# Reading a nanobody interface with an SCP2 domain

The target is an SCP2 sterol-binding domain-containing protein from Actinomycetota.

Target sequence: MTTGTSERRRSPAAAFFDDLAGRGCEPLLKNVSGTIRFDLDDGGRVEHWSVSIDEGDVAVSHSRARADAVIRLAKSTFEGMIGGRVNAMAATLRGELVAEGDLSLMTMFQRVFPGPAGT

Starting nanobody: EVQLVESGGGLVEAGGSLRLSCVASGLTSSLQFMAWFRQVPGQEREFVSHINRRGRQTYYADSVKGRFTISRDNAKNAMYLQMNELKPDDTAVYYCAATTSRLVYDDDPSDYDFWGQGTQVTVSS

The predicted pose of the binder on its target:
């Protein structure tokens, strides 16, 4: 039995993107098409998560692909957002999130984050 | 099952251009990413470029960025690699690859389930 320490520990961010890709077609994004890249700053190292959405059909690459919108923020802030502890709009107003490109696409994508307080 | 057949390789002078094609057949509707890899004898297969099913997400190795363009035509179940400004260092066997996974993590050969037989590209100086 290979129950030893995992050779690669999955962060909450990686788990989020893995889950999102595994859904295939995401109903909350059914009228959404475009590409979004998340640049997550983890202590000076930047992870890239490139998401393609075609009328809700999602594919993800852990690469710095070109995108219609690029969102940059600390990895800890992103993980707070997917955990329901950080509101995306509030983080934007506090300057914790920088967005470039198609802002309407980002607004529509936020639907996949948990709602108020832990949903 | 999926079969991939590459074509378009050949001999070309440095600075020239070639266009590679890969035609997919079989259960192609489940493919989520297609890619080009290349291999020089005695070396590991090297990632060149990938494209998602809808053609909207593309990514290139630094060594080819700006010179190569990946594209696809879903009506023909085909993927293409337009190679411009070719250099002797681009000489290799080029492989078409594909996967049904909706997440491509490292773009190494283990991320891809199906492989073509390869087509030789030789760039003379």
């Amino acid at each position: 039995m290979t129950t030893g320490t995992s050779e690669r520990r999955r962060s909450p961010a990686a788990a989020f993107f893995d889950d999102l890709a595994g859904r295939g077609c995401e109903p909350l994004l059914k009228n959404v098409s475009g590409t979004i890249r998340f640049d997550l700053d983890d202590g000076g190292r930047v992870e890239h998560w490139s998401v393609s959405i075609d009328e809700g059909d999602v594919a993800v690459s852990h690469s710095r692909a070109r995108a219609d919108a690029v969102i940059r923020l600390a990895k800890s802030t992103f993980e707070g957002m997917i955990g329901g502890r950080v509101n995306a709009m509030a983080a934007t107003l506090r300057g914790e999130l920088v967005a470039e490109g198609d802002l309407s696409l980002m607004t529509m994508f936020q639907r996949v984050f948990p709602g108020p307080a832990g949903t | 099952e999926v079969q991939l057949v590459e074509s378009g390789g050949g001999l070309v002078e440095a600075g020239g251009s070639l266009r590679l094609s890969c035609v997919a057949s079989g259960l192609t509707s489940s493919l989520q990413f297609m890619a080009w890899f290349r291999q020089v004898p005695g070396q590991e297969r090297e990632f060149v470029s990938h494209i998602n099913r809808r053609g909207r997400q593309t990514y290139y190795a630094d060594s080819v960025k700006g010179r190569f363009t990946i594209s696809r035509d879903n009506a023909k179940n085909a993927m293409y690699l337009q190679m411009n400004e070719l250099k002797p260092d681009d000489t290799a066997v080029y492989y078409c690859a594909a996967t049904t996974s909706r997440l491509v993590y490292d773009d190494d050969p283990s991320d891809y389930d199906f492989w073509g037989q390869g087509t030789q590209v030789t760039v003379s100086s």

All structures here are modeled, so every effect on binding is a prediction rather than a measurement. Residues are numbered sequentially along each chain, not by an antibody scheme.

The starting design uses all three binding loops. In CDR1, Phe33 rests against target Ala59 and Ser61. CDR2 offers arginines to the target's acidic Asp54, Asp57 and Asp68. In CDR3, Arg102 and Val104 pair their backbones with the target stretch from Val60 to His62, and Leu103 lies between them. Each round mutates the working design, the best so far.

## CDR3 beside the target helix

Round 1. What happens with isoleucine in place of the binder's Leu103?

Prediction: a large loss. Leucine lies against target Asp18 and Val60, but the variant cannot be placed reliably. Isoleucine branches closer to the backbone, which might disturb the loop, though no contacts are available to confirm this.

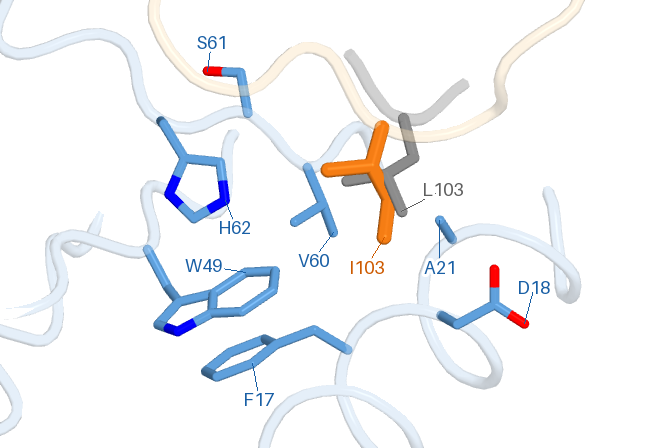
Isoleucine replaces Leu103 near target Asp18 and Val60, with the old side chain gray, the new one orange and target residues blue. Dashes in these pictures mark polar contacts in a single prediction; the text goes by what most predictions agree on, which may be fewer bonds.

Round 2. What if isoleucine in place of Leu103 comes with tryptophan in place of the binder's Tyr105?

Prediction: the pair badly underperforms in silico. Tyrosine's contacts with target Arg8, Trp49 and His62 give way to an uncertain pose. Isoleucine alone does as much, so this says little about tryptophan.

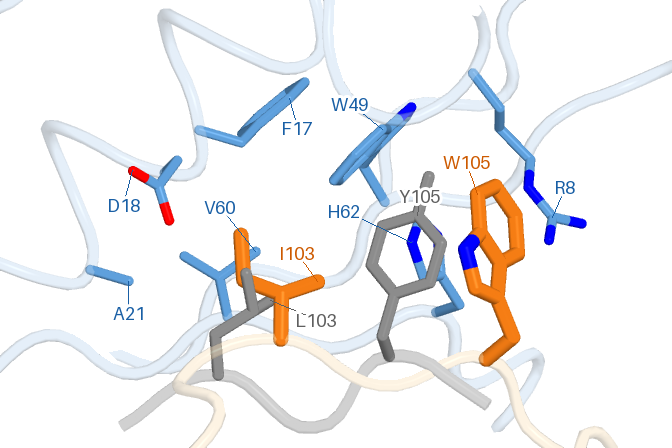
Isoleucine at 103 and tryptophan at 105, with target Arg8, Asp18, Trp49 and Val60.

Round 3. How does arginine fare in place of the binder's Leu103?

Prediction: strongly deleterious. Arginine could in principle pair with target Asp18, but no dependable pose emerges. A long, charged group may sit poorly beside the target's nonpolar Val60.

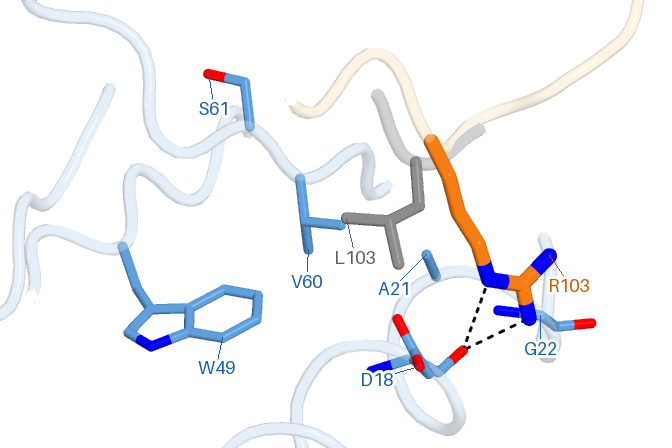
Arginine replaces Leu103 near target Asp18, Ala21 and Val60.

## CDR2 on the strands, CDR3 at the helix

Round 4. What does threonine do in place of Asn52 in the binder's CDR2?

Prediction: a gain, and Thr52 enters the working design. Asparagine's hydrogen bond to target Ser52 goes, and threonine only grazes Ser52 and Ala59. The benefit may come from neighbors resettling. Binder Arg56 now meets target Gly34 and hydrogen-bonds to the Ile53 backbone, while binder Gln57 trades its bond to the target's Ser50 backbone for contact with Thr35.

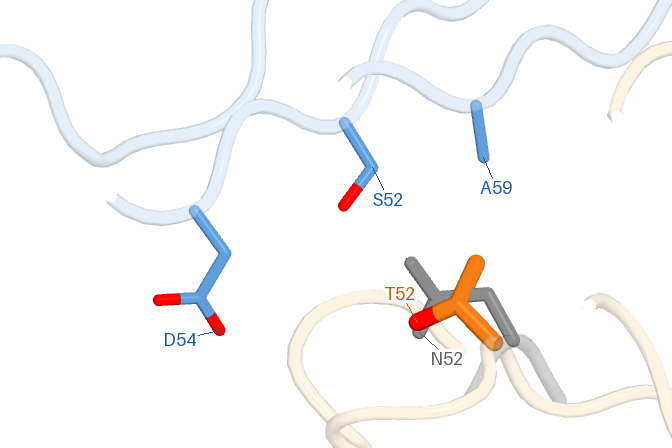
Threonine replaces Asn52 near target Ser52, Asp54 and Ala59.

Round 5. What follows from aspartate in place of the binder's Thr58, together with isoleucine in place of Leu103?

Prediction: the pair outperforms the working design in silico, and both mutations are kept. Asp58, like threonine, only skims target Ala65, and now Arg66 too. Ile103 keeps target Val60 and exchanges Asp18 for Phe17 and Ala21, a more nonpolar setting, while binder Tyr105 gains a hydrogen bond to that Asp18. Neither mutation can take sole credit, and the contrast with round 1 suggests that isoleucine depends on its background.

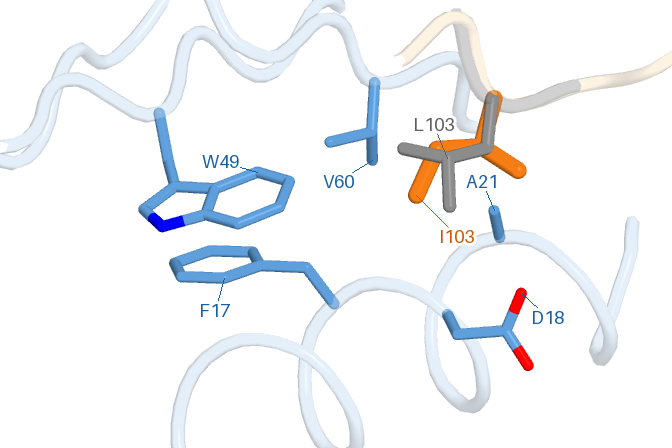
Isoleucine replaces Leu103 among target Phe17, Asp18, Ala21 and Val60.

Round 6. How does tyrosine do in place of Arg56 in the binder's CDR2?

Prediction: inferior by the score. Arginine lies along target Ser33, Gly34 and Thr35, bonds to the Ile53 backbone and forms a salt bridge with Asp54. Uncharged tyrosine holds no lasting contact, and a new bridge from binder Arg54 to target Asp54 apparently cannot compensate.

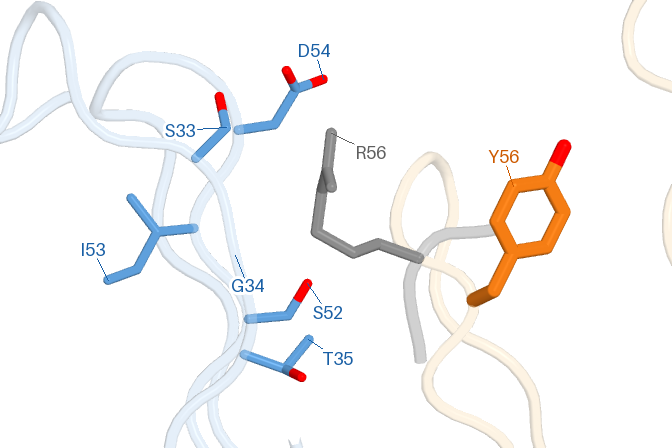
Tyrosine replaces Arg56 near target Ser33, Gly34, Thr35, Ile53 and Asp54.

Round 7. What about lysine in place of the binder's Tyr105?

Prediction: a loss. Lysine turns the hydrogen bond with target Asp18 into a salt bridge, but gives up the ring's contact with Trp49 and brings positive charge near target Arg10. Those costs probably outweigh the new pairing.

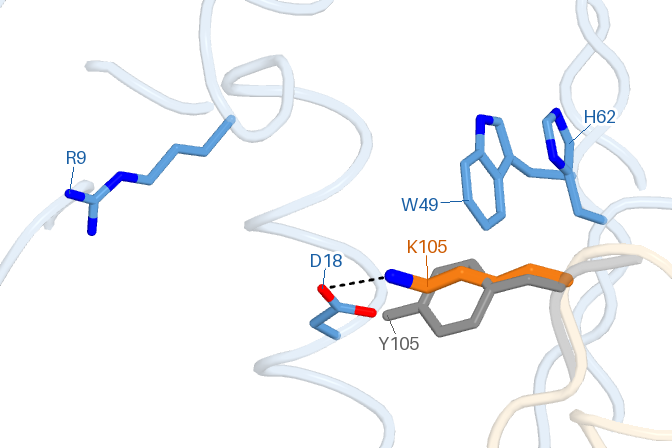
Lysine replaces Tyr105 near target Asp18, Trp49 and His62.

Round 8. What changes with leucine in place of the binder's Thr52?

Prediction: neutral, so threonine stays. Leucine sits more firmly against target Ala59, and binder Arg54 gains salt bridges to target Asp54 and Asp57. Binder Arg56, however, loses its Ile53 bond and its packing against Gly34 and Thr35, despite a new backbone bond to Thr35. The shifts seem to cancel.

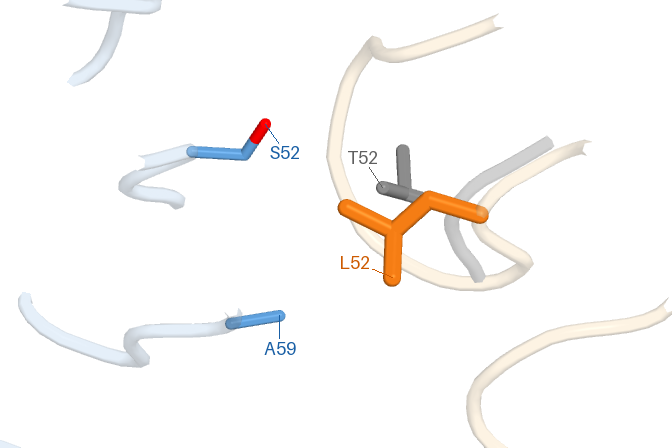
Leucine replaces Thr52 beside target Ser52 and Ala59.

## CDR1 and the loops alongside it

Round 9. What results from leucine in place of the binder's Phe33, plus phenylalanine in place of Tyr105?

Prediction: a large loss, with no trustworthy pose. The pair removes the ring covering target Ala59 and Ser61, and the hydroxyl that can bond to Asp18. Either could be responsible.

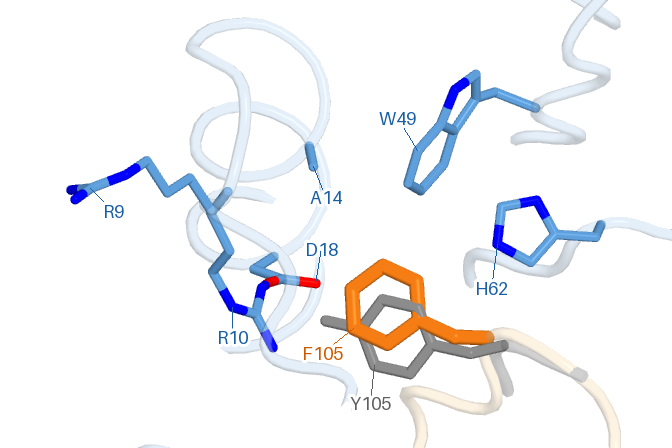
Phenylalanine replaces Tyr105 near target Asp18, Trp49 and His62.

Round 10. How does the binder fare with leucine in place of Arg56 and tryptophan in place of Ile103?

Prediction: far inferior by the score. Of arginine's partners, leucine keeps only target Asp54, without the salt bridge. Tryptophan spreads to target Ala14, Asp18 and Trp49, but binder Arg102 and Tyr105 lose their hydrogen bonds to target Val58 and Asp18, respectively. Its bulk may displace these neighbors, though the two mutations cannot be judged separately.

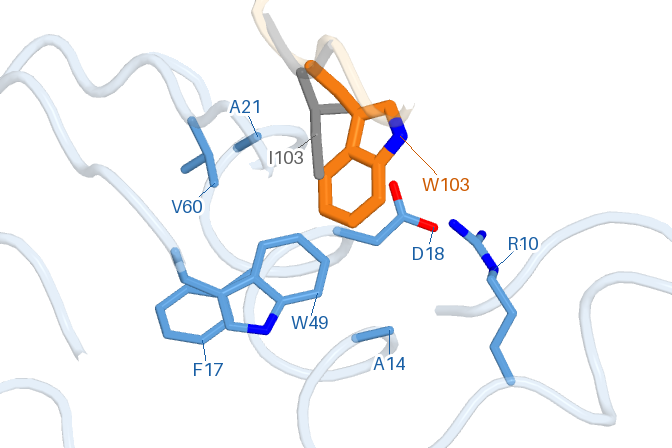
Tryptophan replaces Ile103 among target Ala14, Phe17, Asp18, Trp49 and Val60.

## Along the CDR3 loop

Round 11. What happens with tryptophan in place of the binder's Arg102?

Prediction: strongly deleterious. Tryptophan preserves contact with target Ala21 and Gly24 and the backbone pairing with Val60. It loses the salt bridge to Asp57 and the bond to the Val58 backbone, so arginine's charged tip appears to be what matters.

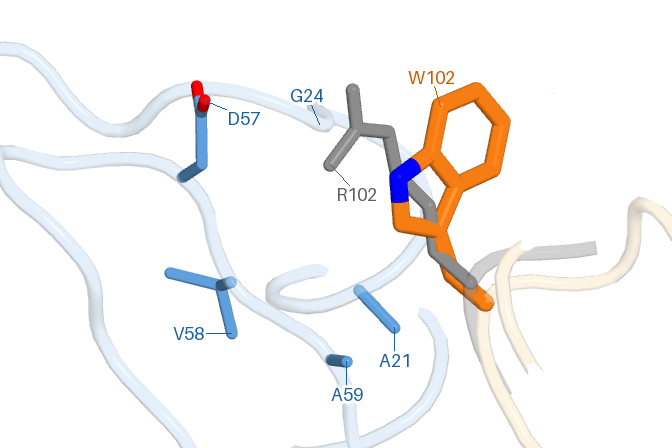
Tryptophan replaces Arg102 near target Ala21, Gly24, Asp57 and Val58.

Round 12. What does leucine do in place of the binder's Asp106?

Prediction: it underperforms severely in silico, leaving the pose unresolved. Aspartate has no persistent target partner, so contacts do not explain this. It may help shape the loop.

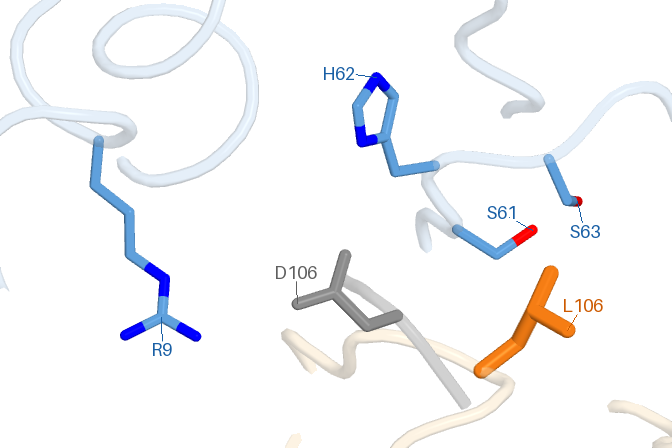
Leucine in place of Asp106, laid onto the earlier design's pose near target Arg9, Ser61, His62 and Ser63.

Round 13. And alanine in place of the binder's Val104?

Prediction: a large loss. Backbone pairing with target Val60 and His62 survives, but the smaller side chain no longer reaches Ser61, and binder Tyr105 loses its bond to target Asp18. Valine, which favors extended backbones, may steady this segment.

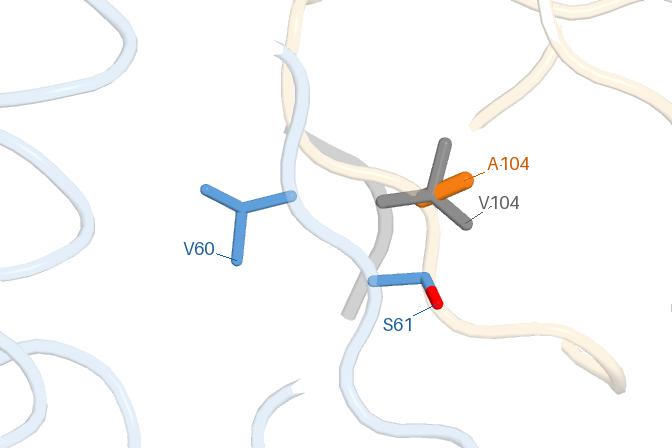
Alanine replaces Val104 beside target Val60 and Ser61.

## The strand face and the helix

Round 14. How does phenylalanine do in place of Gln57 in the binder's CDR2?

Prediction: much inferior by the score. Glutamine touches target Thr35 and Ala65 and hydrogen-bonds to the Arg66 backbone. The ring keeps Ala65 and meets Ser50, Ser52 and Ser61, but cannot make that bond, and binder Phe33 loses contact with Ser61. This polar patch seems to prefer an amide.

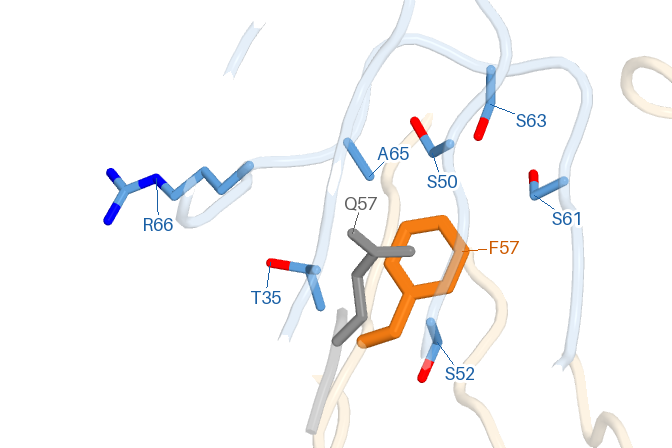
Phenylalanine replaces Gln57 near target Thr35, Ser50, Ser52, Ser61, Ala65 and Arg66.

Round 15. What about phenylalanine in place of Tyr59, also in the binder's CDR2?

Prediction: neutral, and tyrosine stays. Both rings lie against the target loop of Ser63, Arg64 and Ala65, so the hydroxyl appears dispensable.

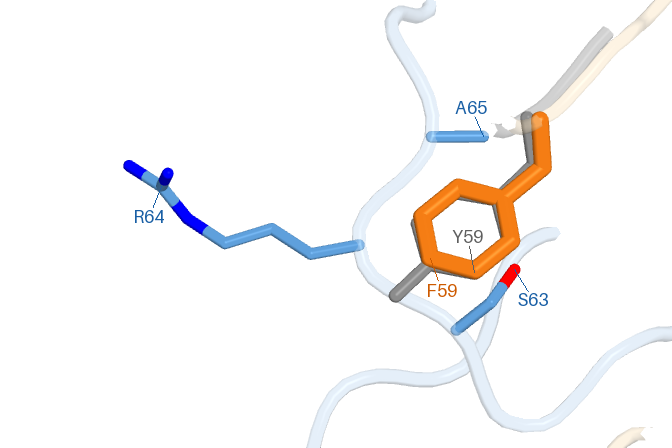
Phenylalanine replaces Tyr59 beside target Ser63, Arg64 and Ala65.

Round 16. What comes of leucine in place of the binder's Phe33, with valine in place of Thr52?

Prediction: a large loss, and the binder has no settled placement. Both original residues adjoin target Ala59. Leu33 also features in round 9 and position 52 tolerates leucine, so suspicion falls on losing the ring, though that change is never tested alone.

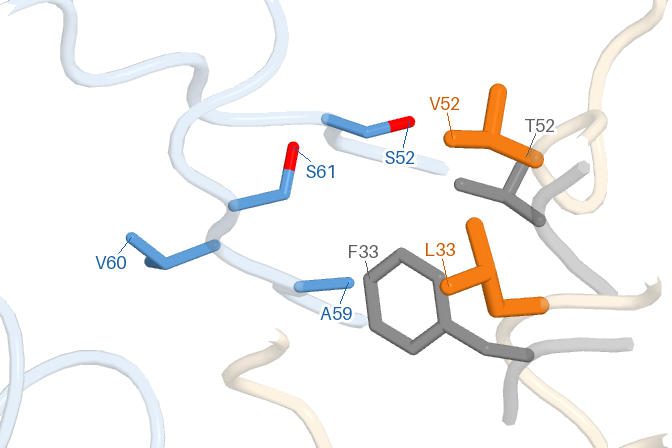
Leucine at 33 and valine at 52, with target Ser52, Ala59, Val60 and Ser61.

Round 17. What happens with serine in place of the binder's Ile103?

Prediction: deleterious. Serine gains a hydrogen bond to target Asp18 but gives up Phe17, Ala21 and Val60. A small polar group probably leaves this nonpolar patch poorly covered.

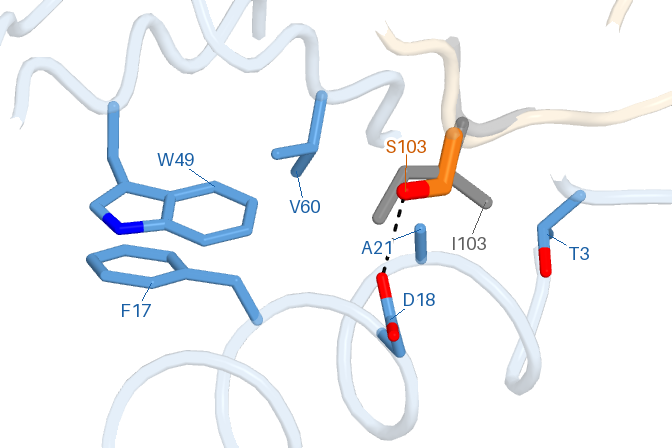
Serine replaces Ile103 near target Phe17, Asp18, Ala21 and Val60.

## What this target wants

The best design comes from round 5 and carries Thr52, Asp58 and Ile103. It is far superior to the start by the score, although its modeled interface is only moderately confident.

Final nanobody: EVQLVESGGGLVEAGGSLRLSCVASGLTSSLQFMAWFRQVPGQEREFVSHITRRGRQDYYADSVKGRFTISRDNAKNAMYLQMNELKPDDTAVYYCAATTSRIVYDDDPSDYDFWGQGTQVTVSS

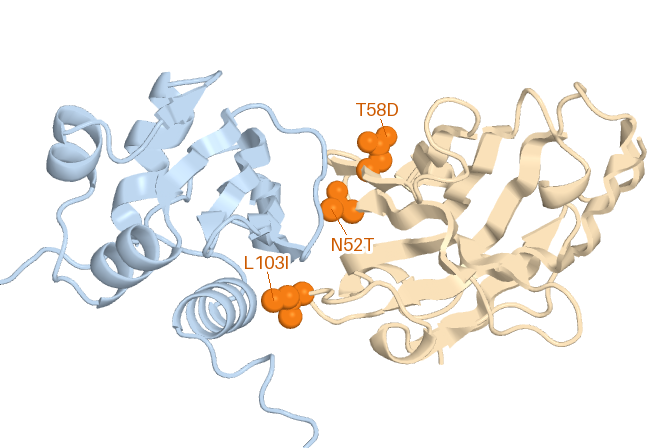
The final complex, with the target pale blue, the binder pale orange and side chains that differ from the start as orange spheres.

In CDR3, the predictions favor arginine at 102 for target Asp57, valine at 104 along the target strand, and tyrosine at 105 for Asp18 and Trp49. Position 103 suits a medium-sized nonpolar side chain, with isoleucine favored only alongside Thr52 and Asp58.

In CDR2, they favor arginine at 56 for target Asp54, glutamine at 57 for the Arg66 backbone, and threonine or leucine at 52. Either tyrosine or phenylalanine serves at 59. The binder's Asp106 is best retained, as is Phe33 on less direct evidence.

The predictions discourage trading the binder's polar anchors at 56, 57 and 102 for aromatic rings, shrinking 103 or 104, and putting positive charge at 103 or 105.